Side-chain recognition between an antibody Fv and a DUF433 protein

The target is a bacterial DUF433 domain-containing protein. Its site spans helices and a connecting loop, mixing charged, aromatic and aliphatic side chains.

Target sequence: MTTASTNIGTLVTRTPGLHGGSPHISGKGITVRRVVTWYKRGLNAEEICDRIGNLTLAEVYAALTYYHANKTEIETDLAMQAAEAKRLESLHGGNQPASHE

Starting Fv: VH: EVQLQQSGPELVKPGASVKMSCKASGYTFIHSSMHWVKQKPGQGLEWIGYIDIFFGDTKYNEKFKGKATLTSDKSSSTAYMELSSLTSEDSAVYYCARIGLDGYWGQGTLVTVSA VL: DIVMTQSPATLSVTPGDRVSLSCRASQSIEDMVHWYRQKSHESPRLLIKYASRLISGIPSRFSGSGSGSDFTLSINSVEPEDVGVYYCQNVFQPPYTFGSGTKLEIK

This is the structural model for those sequences.
């Protein structure tokens, strides 16, 4: 007899046409990249949940675990987002923050 | 009741190293980060760095890279900071803190560097 | 590094006064500021997180406001126990710099 359990692999998914195919929290529009941005700012998983309000601890840890297992992918994604924001700033002279997910 | 109990005061000679501890209780240690803060006598607060307990990731203020090393021991719910190559400028009270959430601070560890 | 500028450096008041302490960040940090009070010979105590969220157990006379780069801690009726040094802290990104503090004194 098996007990029902959550398949943690389902907590993070990709959706064609959403966020350029970037991994995101299942059923929510919050990307792994976005969670990692807060993490790299120094928020731990509990603080990310406290800050955002609609994420469970399981979802945040799934995103952070995805990041630690796929650092090159996510770091490249972050760098591409930062480079695009810098490009747009130089074209428009704007001081607005870089793109968000 | 959250508690952060820091190790006792240290009197050390220039050039030595010191390793201080911060034992946590009253919350789930691995879900939190531990921050360290320096305060020289009669002066303000200076952020040193943090360690994320779950993943072991660290971030340091550039001023403290090479000076401070942050580690933890999950089994004893204890965070550590080691200061190396001590000089008189390192004489201060050093706090561990759980910044954010409820913002608990340890009582501080006084380090005095004396020739 | 984000510089946190606090003013005034010292504030001398009479019990019952309403006071406001200023903290300005050198860049936008959204609402990512914490406020602490440190009494003589004690550890800092968190009063307000994320600019305006009062910590449980802190008296309701304390409040925080602001976003972007300008932040204010207000005490609507100062009590003698409020004496201490008040610090703001950038929690937007490392290094998590503190302001230089505002010393609150009772006349």

Binder residues carry the prefix VH or VL and are numbered sequentially along each chain; unprefixed residues belong to the target. All structures and effects described here come from computational prediction, not measurement.

The first mutant, VH S33N with VH Y50D, is a far poorer predicted binder. Originally, VH Y50 rests against target G42 and VH S33 grazes N44. The mutant cannot be placed reliably on the target, so its contacts offer no explanation.

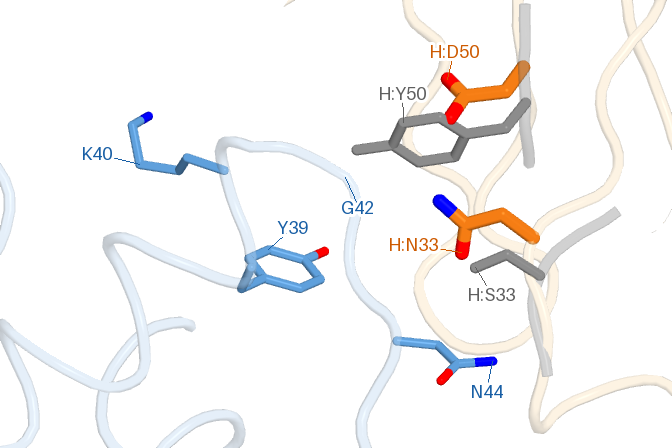
VH S33N and VH Y50D near target Y39, K40, G42 and N44, with old side chains gray, new ones orange and target residues blue. In every panel, a dashed line is a polar contact in that particular model; the discussion ignores those that don't recur across predictions.

With VL Y96K, predicted affinity is higher. Lysine keeps the hydrogen bond to the target R41 backbone but gives up the tyrosine's bond to G42 and its packing against both residues. The benefit may be indirect, since VH S33 now bonds to N44 and VH F55 reaches T65. This mutant becomes the parent sequence.

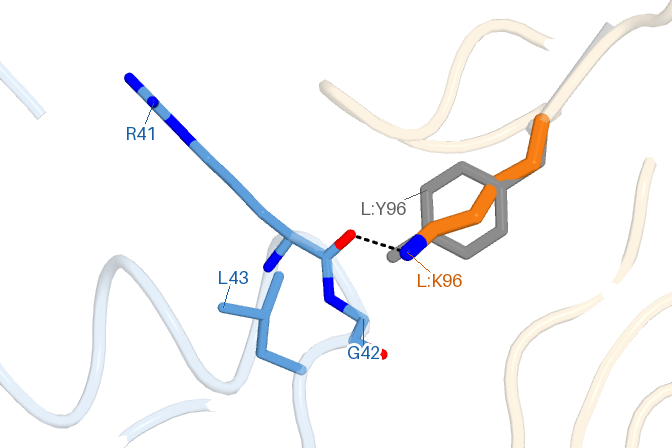
VL Y96K beside target R41, G42 and L43.

Pairing VH Y50M with VH K59R leaves predicted affinity essentially unchanged. Methionine still lies against target G42, and arginine supplies the hydrogen bond to the Y39 backbone that tyrosine made, perhaps in compensation. Neither substitution is kept.

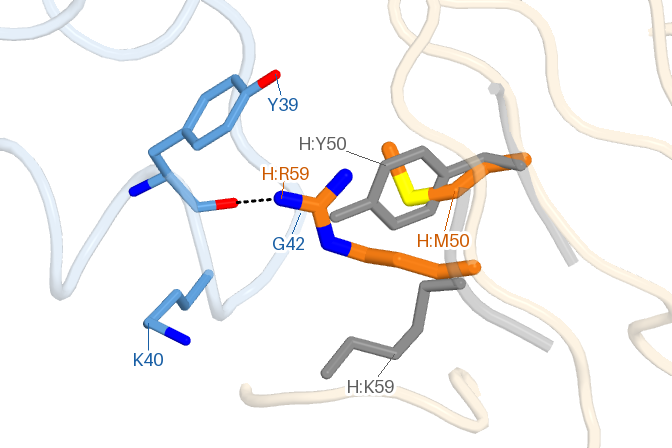
VH Y50M and VH K59R with target Y39, K40 and G42.

The predicted effect of VH F55P is negative. Phenylalanine nestles among target Y39, Y61, L64, T65 and H68, whereas proline makes no lasting contact. Uncovering this largely nonpolar patch is the likely cost.

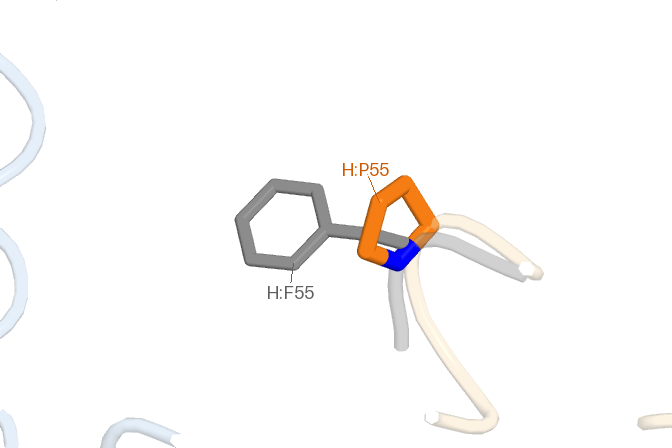
VH F55P, with the previous binder superimposed on the new pose.

Together, VH H31F, VH D57S and VL P94D give much lower predicted affinity. VH F31 preserves packing on target E46 and Y61 but cannot form histidine's hydrogen bond to Y61. VH S57 bonds to Y39 but loses H68, and VL D94 abandons proline's contact with R41. Any of these losses could contribute.

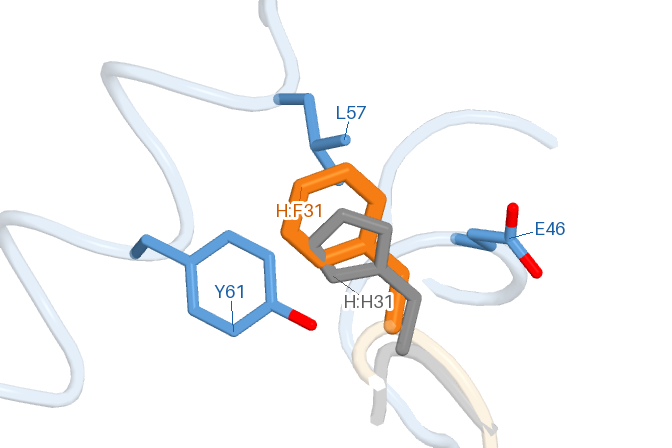
VH H31F beside target E46, L57 and Y61.

The mutant carrying VH F55H and VL Y50I is a poorer predicted binder. Histidine retains most of phenylalanine's contacts and bonds to target Y39, but loses T65; a polar ring may suit this patch less well. VL I50 meanwhile loses the tyrosine's faint contacts with L43 and D50.

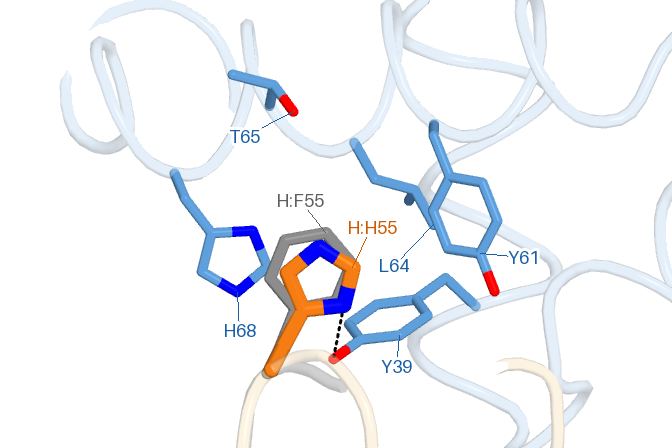
VH F55H among target Y39, Y61, L64, T65 and H68.

For VH F55I, VH G100L and VL D31G, the predicted effect is strongly negative. VH I55 only brushes target Y39, and VL G31 forfeits the salt bridge to R51. VH L100 trades a backbone hydrogen bond to E47 for packing on L43 and E47, apparently too little to offset the losses.

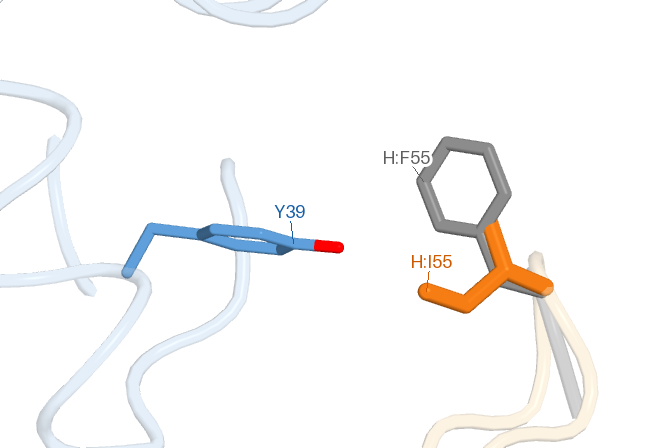
VH F55I near target Y39, with the previous binder overlaid on the new pose.

Combining VH D57V, VH G100K and VL M32W yields a better predicted binder. Where methionine met only target R51, VL W32 spreads across W38, L43 and R51, a surface chemically suited to a broad aromatic ring. VH K100 packs against E46 in place of glycine's backbone bond to E47, and VH V57 releases Y39 and H68. The Fv shifts, bringing VH S33 into hydrogen bonding with E46. The contributions cannot be separated, and all three substitutions enter the parent sequence.

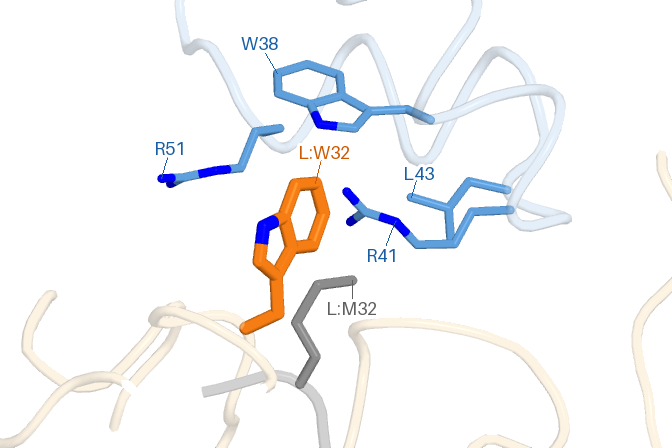
VL M32W with target W38, R41, L43 and R51.

With VH K100S and VL W32M, predicted affinity is much lower. Methionine touches target L43 and R51 but misses W38. VH S100 replaces lysine's packing on E46 with a hydrogen bond, while VH S33 loses its bonds there. Either disturbance may be responsible.

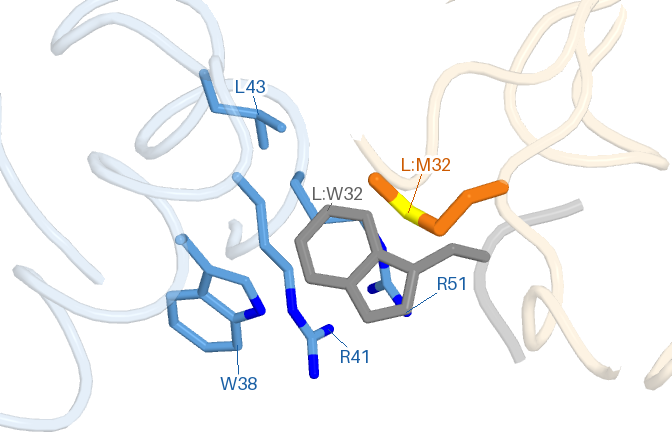
VL W32M beside target W38, R41, L43 and R51.

VH D52Q with VL W32M has a strongly negative predicted effect. Glutamine settles against target N44, which aspartate only skimmed, while methionine this time holds W38 and R51 but misses L43. Both reversions suggest that methionine cannot span the tryptophan's patch, though neither is tested alone.

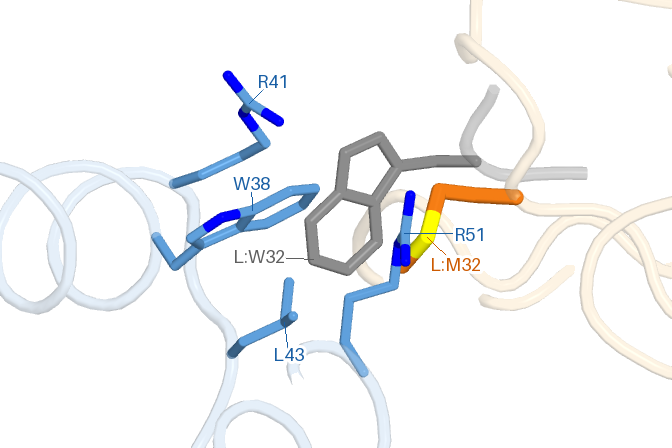
VL W32M facing target W38, R41, L43 and R51.

The combination of VH Y50M, VH K100H and VL F92D is a far poorer predicted binder. VH M50 lacks the tyrosine's hydrogen bond to the target G42 backbone, and VH H100 lies on L43 and E47 instead of E46. VL D92 turns packing on R41 into a salt bridge, but the Fv moves and VH S33 loses its bonds to N44 and E46.

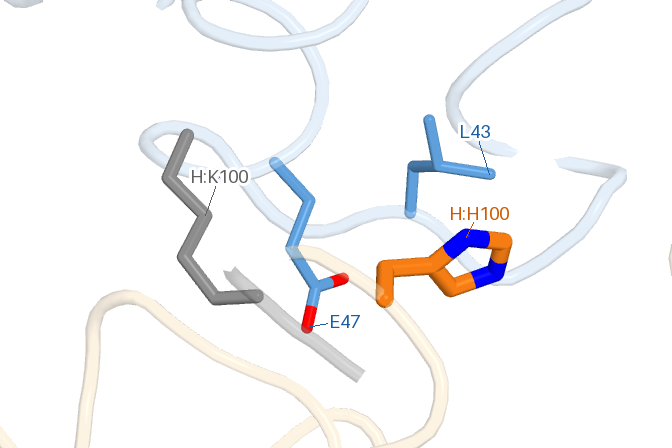
VH K100H near target L43 and E47, with the previous binder overlaid on the new pose.

The predicted effect of VH S32T is about neutral. Threonine makes fuller contact with target E46 than serine does, while VH H31 slips off L57, possibly an even exchange. The parent sequence stays as it is.

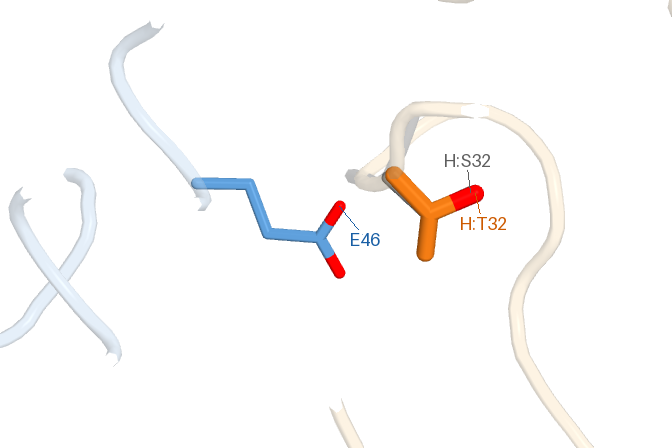
VH S32T beside target E46.

Predicted affinity is far lower with VH D52Q, VH I99T and VL R53K. VH Q52 gains contacts with target Y39 and the L43 backbone, VH T99 remains marginal, and VL K53 loses arginine's hydrogen bond to the R51 backbone. The Fv repositions and again breaks the bonds from VH S33 to N44 and E46, a plausible source of the penalty.

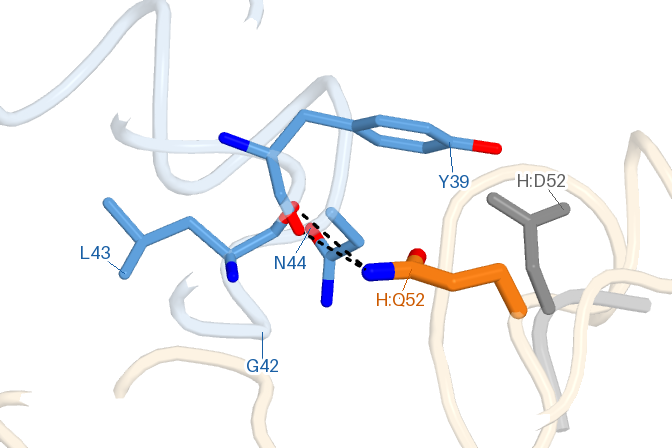
VH D52Q near target Y39, G42, L43 and N44, with the previous binder superimposed on the new pose.

VH H31Y, VL F92E and VL Q93A make a much poorer predicted binder. VH Y31 adds target Y61 to the existing L57 contact, but both VL positions largely withdraw from R41. That arginine seems to favor packing along its side chain over a nearby negative charge.

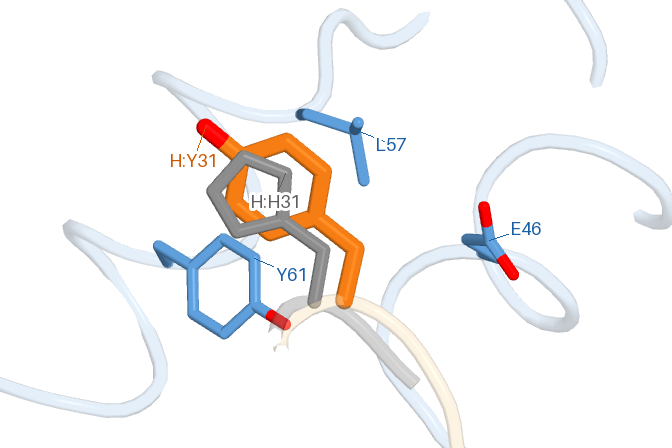
VH H31Y with target E46, L57 and Y61, the previous binder overlaid on the new pose.

On its own, VL E30Y has a strongly negative predicted effect. Glutamate lies at the fringe of target R41, whereas tyrosine engages P97, A98 and H100 near the target's C terminus. The accompanying shift breaks hydrogen bonds from VH S33 to E46 and VH Y50 to G42, which probably outweighs the new packing.

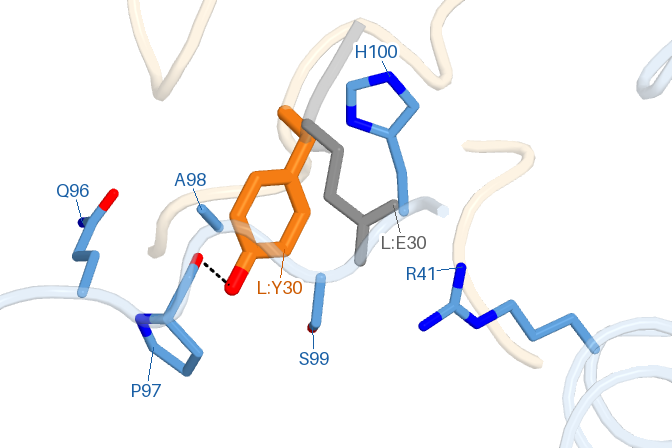
VL E30Y with target R41 and Q96 through H100.

With VH D52V and VH L101G, predicted affinity is higher. Valine packs against target N44, which aspartate scarcely reached, and glycine preserves the backbone hydrogen bond to D50, which needs no side chain. Closer packing, less negative charge or a freer loop could each help. Both substitutions are kept.

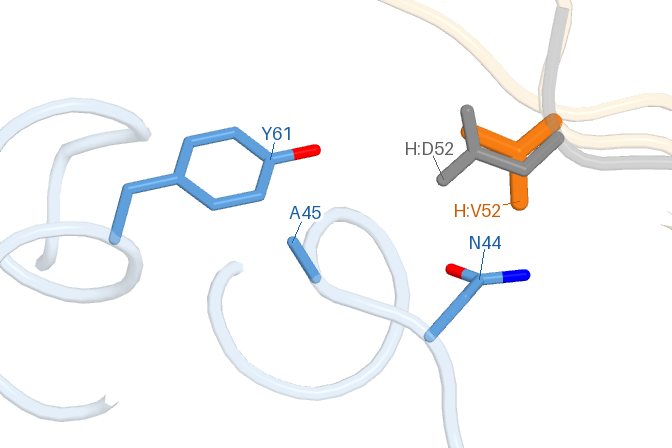
VH D52V beside target N44, A45 and Y61.

This mutant is the best overall and a far better predicted binder than the starting Fv. It carries VH D52V, VH D57V, VH G100K, VH L101G, VL M32W and VL Y96K, and its interface is modelled with confidence.

Final Fv: VH: EVQLQQSGPELVKPGASVKMSCKASGYTFIHSSMHWVKQKPGQGLEWIGYIVIFFGVTKYNEKFKGKATLTSDKSSSTAYMELSSLTSEDSAVYYCARIKGDGYWGQGTLVTVSA VL: DIVMTQSPATLSVTPGDRVSLSCRASQSIEDWVHWYRQKSHESPRLLIKYASRLISGIPSRFSGSGSGSDFTLSINSVEPEDVGVYYCQNVFQPPKTFGSGTKLEIK

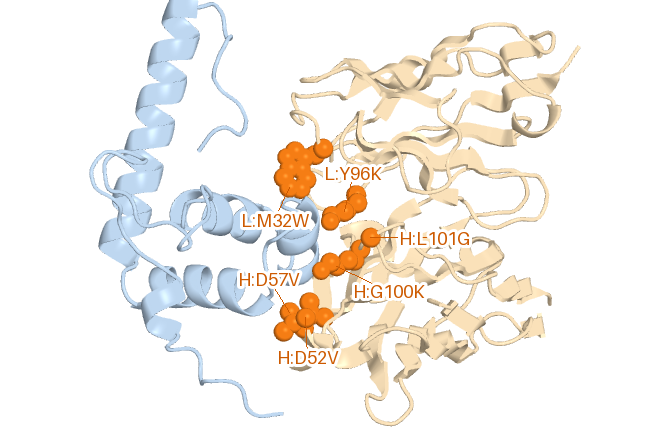
The final complex, with the target pale blue, the binder pale orange and substituted side chains as orange spheres.

The predictions favor a broad aromatic side chain, VL W32, over target W38, L43 and R51, with VL F92 and VL Q93 lying along R41. Around the target loop, they favor the small, polar VH S33 bonded to N44 and E46, VH Y50 bonded to the G42 backbone, and compact VH V52 against N44. VH F55 supplies a nonpolar ring for Y61. Complementary charges complete the interface: VH R98 pairs with E46, against which VH K100 also packs, VL K96 with E47, VL K49 with D50, and VL D31 with R51.

The predictions disfavor proline in place of VH F55 and tyrosine in place of VL E30. Less certainly, because the evidence comes from combined substitutions, they argue against shrinking VL W32, exchanging VL F92 for an acid, or gaining contacts elsewhere at the price of the hydrogen bonds between VH S33 and target E46.